Mutating an antibody Fv against a bacterial metallopeptidase family protein

The target is a bacterial metallopeptidase family protein, possibly a single domain of it: MKVDEILEFFRDVIDKTISNLPKDLKDKIQNLEFIILDYPTEDFLESNGLKNQTLLGLYVGVPLNKRGANYNWVLPDRIYIFMQPIIYFANLERIPVEEKIRKVVLHEIGHYFGMGEDDLRLPCCLT

The starting heavy (HC) and light (LC) variable domains, each numbered sequentially: VH: QVQLQQSAAELARPGASVKMSCKASGYNIEFNLIHWVKQRPGQGLEWIGYIAIYYGIIEYNQNFKDKTTLTADKSSSTAYMQLNSLTSEDSAVYYCAREDIGGTLAYWGQGTLVTVSA VL: DIVLTQSPASLAVSLGQRATISCRASESLSGSSSLFFNWFQQTPGQPPKLLIYGASKLASGVPARFSGSGSGTDFSLNIHPMEEDDTAMYFCQQGAKYPFTFGGGTKLEIK

All structures and binding outcomes here are computed predictions, not measurements.

Design 1 puts serine in place of HC Gly103 and leucine in place of LC Phe36. Predicted status: affinity greatly diminished versus the start. Gly103 in CDR-H3 makes backbone hydrogen bonds to target Asn91 and Arg94, while Phe36 in CDR-L1 lies against target Arg94 and Ile95. The mutant cannot be placed reliably, so lost room at the glycine and lost aromatic surface are both possible causes.

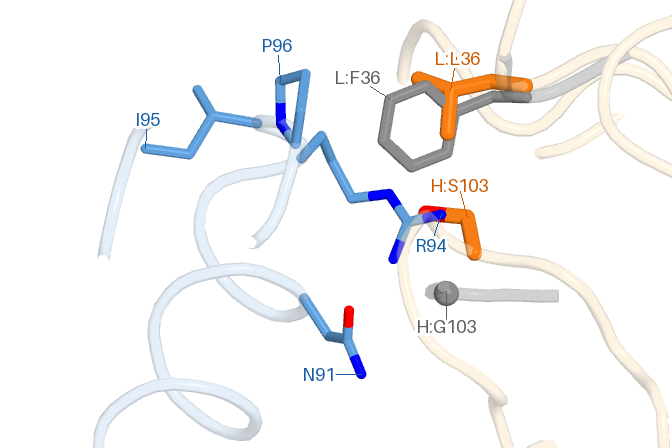
HC Ser103 and LC Leu36 overlaid on the earlier pose near target Asn91 and Arg94, with old side chains gray, new ones orange and target residues blue. In every panel, a dashed line is a polar contact in that particular model; a bond that most other predictions lack is treated as absent in the text.

Design 2 has aspartate in place of HC Asn28 and isoleucine in place of LC Phe36. After these mutations, predicted affinity is much lower. Asn28 in CDR-H1 originally touches target Gln84, but no dependable complex emerges to show how a charge fares there. As with leucine, the branched isoleucine may be a poor substitute for a flat ring beside target Arg94.

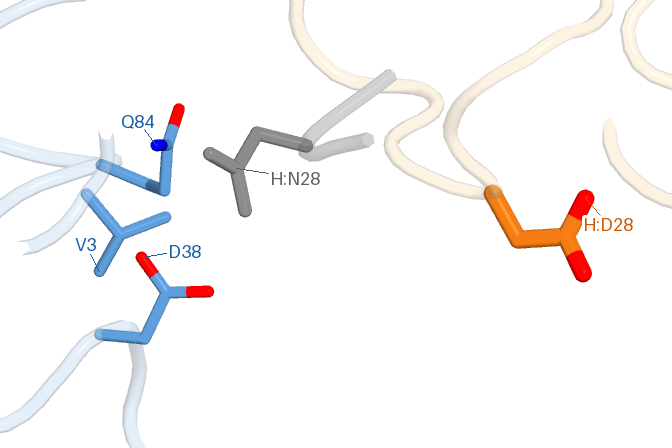
Aspartate in place of HC Asn28, overlaid on the earlier pose near target Val3, Asp38 and Gln84.

Design 3 tries glycine in place of HC Asp100 and histidine in place of LC Phe36. Should these be adopted, the target is expected to be held more weakly. The binding geometry becomes uncertain. Glycine may loosen the CDR-H3 backbone that bonds to target Asn91, and histidine, though aromatic, is smaller and more polar than phenylalanine. The start remains the current lead.

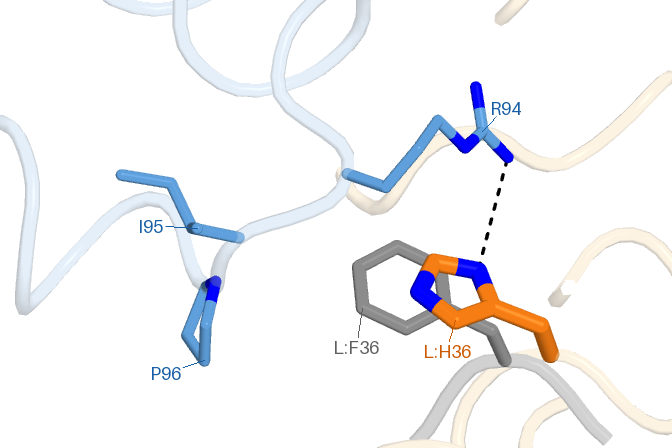
Histidine in place of LC Phe36, with target Arg94, Ile95 and Pro96.

Design 4 alters CDR-H3, with tyrosine in place of HC Ile101 and asparagine in place of HC Gly102. Predicted status: affinity improved over the current lead. Tyr101 keeps isoleucine's contacts with target Met1, Ile87 and Val97 and trades Ile6 for Phe9, so a ring seems to suit this hydrophobic patch. Asn102 only grazes target Asn91, as glycine did, and now Val97. Both mutations carry forward, their shares unresolved.

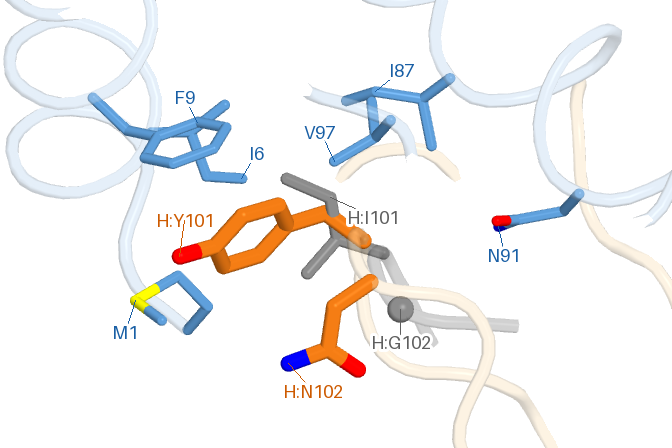
HC Tyr101 and Asn102 replacing isoleucine and glycine, with target Met1, Phe9, Ile87 and Val97.

Design 5 puts leucine in place of HC Phe31 and serine in place of HC Gly103. Afterwards, computed affinity is far lower. In the current lead, Phe31 in CDR-H1 rests on target Gln84 and Pro85; the mutant's contacts are too uncertain to read. Serine again accompanies a large loss, suggesting that this close backbone approach leaves little room for a side chain.

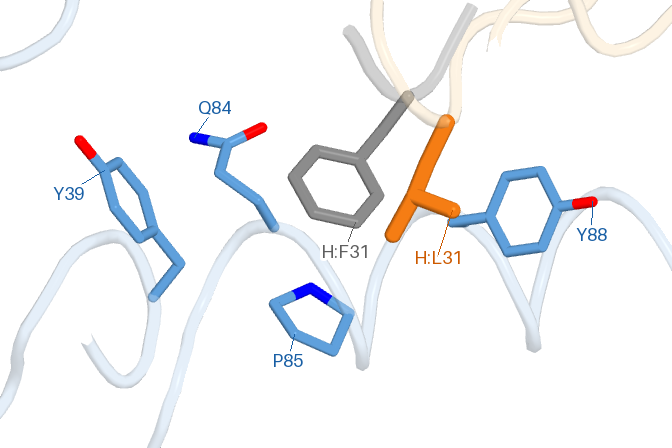
Leucine in place of HC Phe31, overlaid on the earlier pose near target Gln84, Pro85 and Tyr88.

Design 6 has alanine in place of LC Ser32 and isoleucine in place of LC Leu35. Adopting them is predicted to weaken the hold on the target. Both CDR-L1 positions lose steady contact with target Pro96. HC Ile57 gains contact with target Leu92, and HC Asp100 bonds to the target Met1 backbone, but these apparently do not make up for the looser fit around the proline.

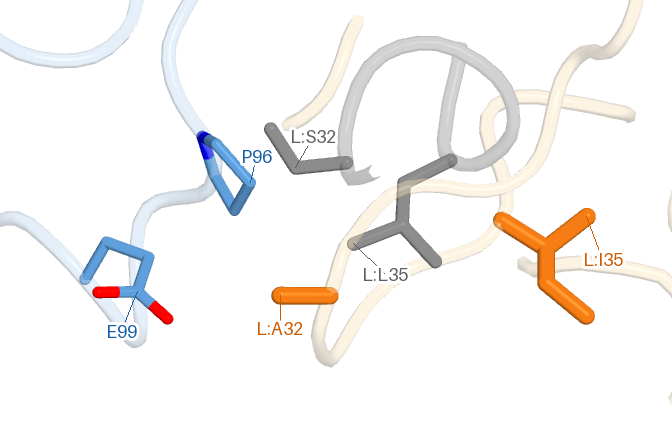
LC Ala32 and Ile35 replacing serine and leucine, with target Pro96 and Glu99.

Design 7 tries serine in place of HC Asn28 and threonine in place of HC Ile53. Modelled status: affinity improved. Ser28 lets go of target Gln84, and Thr53 merely brushes target Tyr88, where isoleucine had no steady partner. The benefit may come through CDR-H2 neighbours: HC Ala52 gains a backbone hydrogen bond to target Tyr88, and HC Tyr54 settles against target Thr54 and Tyr88. This becomes the current lead.

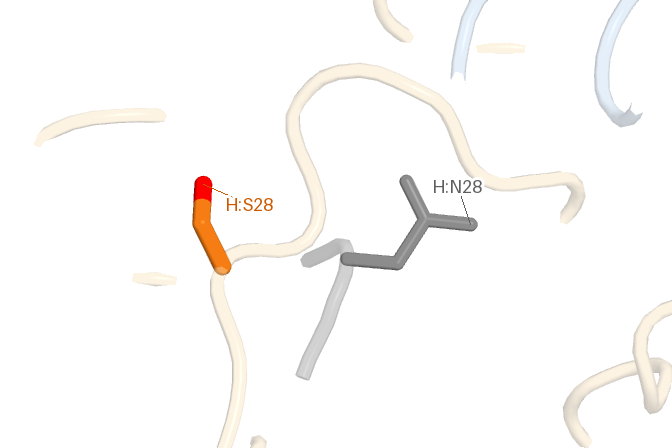
Serine in place of HC Asn28, with the old binder overlaid on the new pose and no target residue near enough to draw.

Design 8 puts tyrosine in place of HC Asp100 and tryptophan in place of HC Tyr101. After both, predicted affinity is about the same. Tyr100 keeps the backbone bond to target Asn91, meets Ile6 and Ile87, and hydrogen bonds to Gln84. Trp101 additionally reaches target Phe10, and HC Asn102 bonds to the target Val97 backbone. However, HC Ala52, Gly103 and Tyr107 lose hydrogen bonds to target Tyr88, Arg94 and Met1 respectively, which may cancel the gains. Neither mutation is kept.

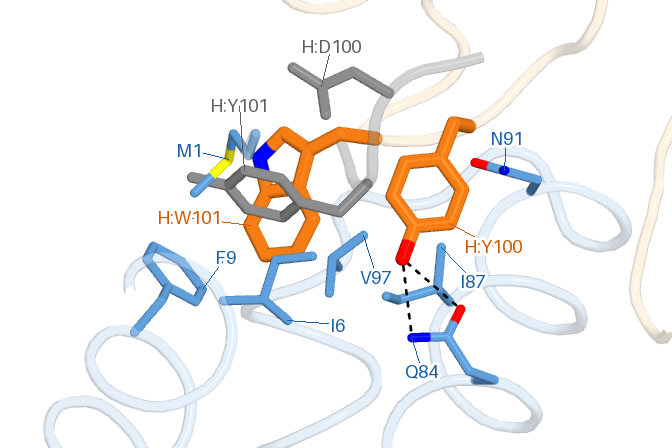
HC Tyr100 and Trp101 replacing aspartate and tyrosine, with target Ile6, Phe9, Gln84 and Ile87.

Design 9 has leucine in place of HC Phe31 and serine in place of HC Ile57. Should they be adopted, the modelled grip will be far weaker. Phe31 by now spans target Tyr39, Thr54, Gln84, Pro85 and Tyr88, and Ile57 in CDR-H2 touches target Leu92. No trustworthy arrangement is found for the mutant, perhaps because both replacements offer less nonpolar surface.

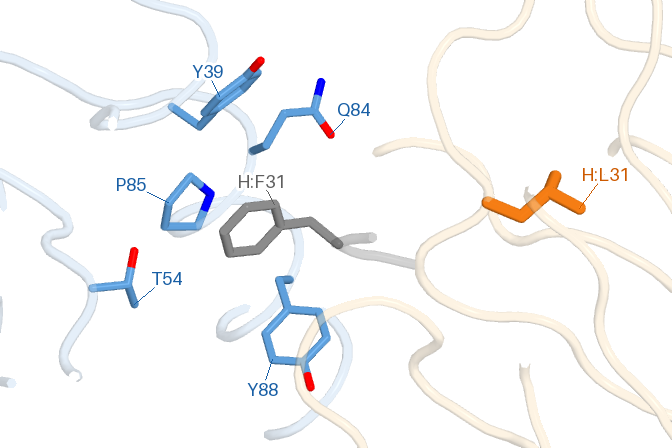
Leucine in place of HC Phe31, overlaid on the earlier pose near target Tyr39, Thr54 and Tyr88.

Design 10 tries leucine in place of HC Asn32 and tryptophan in place of HC Glu99. Predicted status: affinity diminished. Position 32 in CDR-H1 only skims target Tyr88 either way. Trp99 in CDR-H3 still touches target Asn91 but cannot form glutamate's salt bridge with target Arg94, the likelier source of the loss.

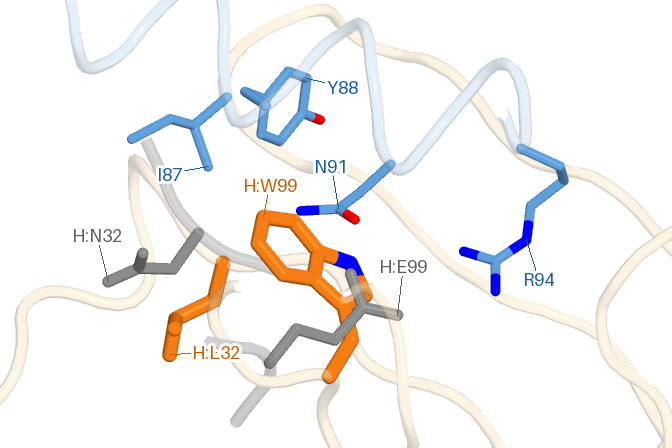
HC Trp99 and Leu32 replacing glutamate and asparagine, with target Tyr88, Asn91 and Arg94.

Design 11 puts isoleucine in place of LC Phe36 and threonine in place of LC Phe100. After these changes, expected affinity is much lower. Phe36 lines target Arg94, Ile95 and Pro96, and Phe100 in CDR-L3 also meets Arg94. Aromatic rings pair well with arginine's flat, charged group, so removing both may explain why the mutant finds no convincing fit.

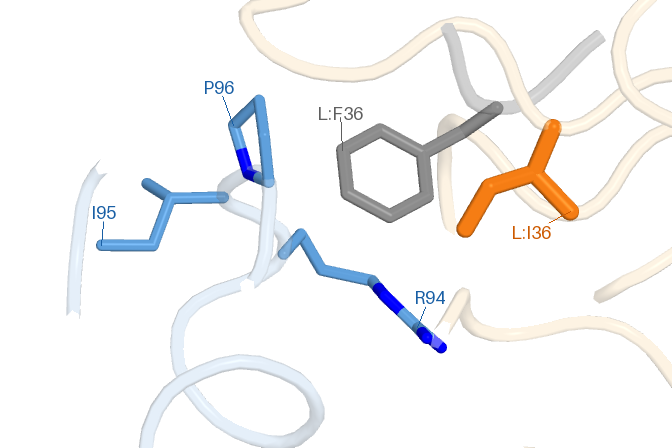
Isoleucine in place of LC Phe36, with target Arg94, Ile95 and Pro96.

Design 12 has arginine in place of HC Tyr55 and aspartate in place of LC Phe100. With these adopted, the target is predicted to be held far more weakly. Tyr55 in CDR-H2 lies against target Thr54 and Phe89 and hydrogen bonds with Thr54 and Tyr88. Aspartate could in principle pair with target Arg94, but exchanging both rings for charges leaves the complex poorly defined.

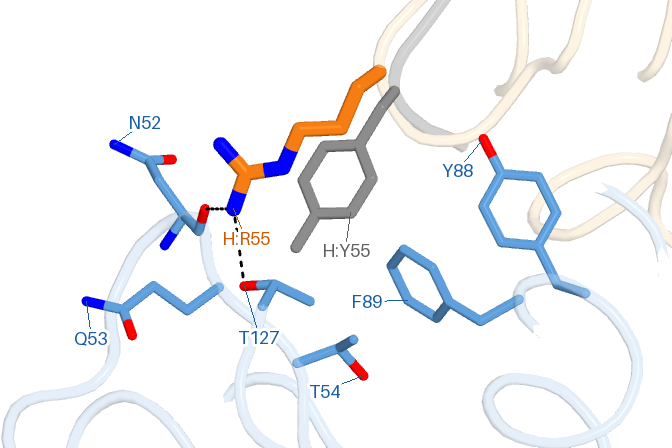
Arginine in place of HC Tyr55, with target Thr54, Tyr88 and Phe89.

Design 13 tries leucine in place of HC Ile57 and asparagine in place of LC Tyr98. Computed status: affinity sharply diminished. Leu57 only grazes target Leu92 and Tyr88, and Asn98 in CDR-L3 loses tyrosine's contact with target Arg94. HC Leu33 also parts from target Asn91, and HC Tyr54 from target Thr54 and Tyr88, suggesting a wider loosening.

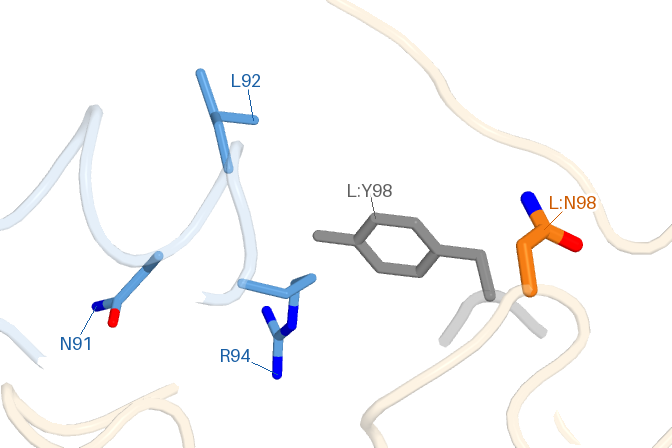
Asparagine in place of LC Tyr98, with target Asn91, Leu92 and Arg94.

Design 14 puts alanine in place of HC Asn32 and isoleucine back in place of HC Tyr101. After this pair, predicted affinity is much higher, and both are kept. Ala32 brushes target Tyr88 as asparagine did, and Ile101 meets the same target residues as tyrosine. HC Ala52 gains target Leu92, while HC Glu99 leaves target Asn91 and HC Tyr107 loses its bond to target Met1. These contacts do not explain so large a gain.

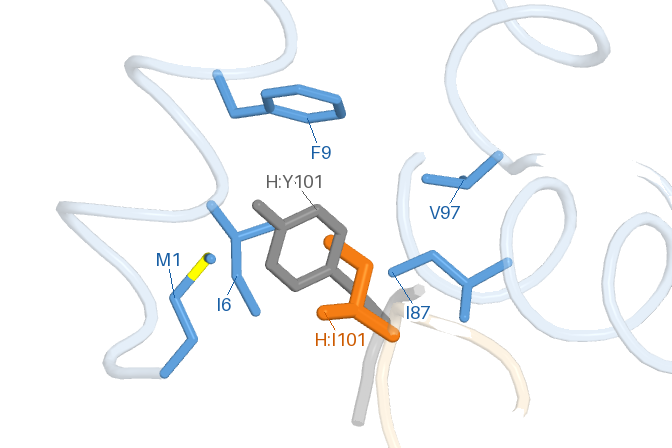
Isoleucine in place of HC Tyr101, with target Met1, Ile6, Phe9, Ile87 and Val97.

Design 14 is the best overall, with a confidently modelled interface and predicted binding far better than the start. It differs from the start by HC Ser28, Ala32, Thr53 and Asn102: VH: QVQLQQSAAELARPGASVKMSCKASGYSIEFALIHWVKQRPGQGLEWIGYIATYYGIIEYNQNFKDKTTLTADKSSSTAYMQLNSLTSEDSAVYYCAREDINGTLAYWGQGTLVTVSA VL: DIVLTQSPASLAVSLGQRATISCRASESLSGSSSLFFNWFQQTPGQPPKLLIYGASKLASGVPARFSGSGSGTDFSLNIHPMEEDDTAMYFCQQGAKYPFTFGGGTKLEIK

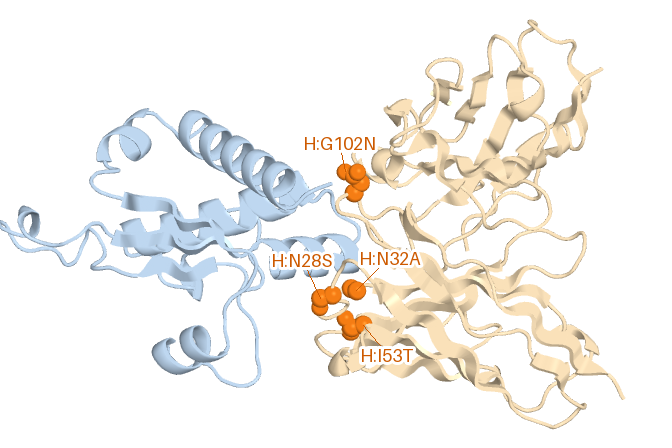
The final complex, with the target pale blue, the binder pale orange and side chains that differ from the start as orange spheres.

The predictions favor surrounding target Arg94 with an acid, HC Glu99, and the aromatics LC Phe36, Tyr98 and Phe100, while LC Ser32 and Leu35 cover target Pro96. Along the target helix from Gln84 to Leu92, they favor the rings of HC Phe31, Tyr54 and Tyr55, with backbone bonds from HC Asp100 and Gly103 to target Asn91. HC position 101 suits a hydrophobic side chain, with no evident reward for extra bulk, and small residues at HC 28, 32 and 53 accompany gains.

Because every mutation comes paired, these individual preferences are inferences. On that evidence, the predictions favor leaving the salt bridge intact and avoiding both a side chain at HC 103 and smaller, polar or charged replacements for the rings around target Arg94 and Tyr88.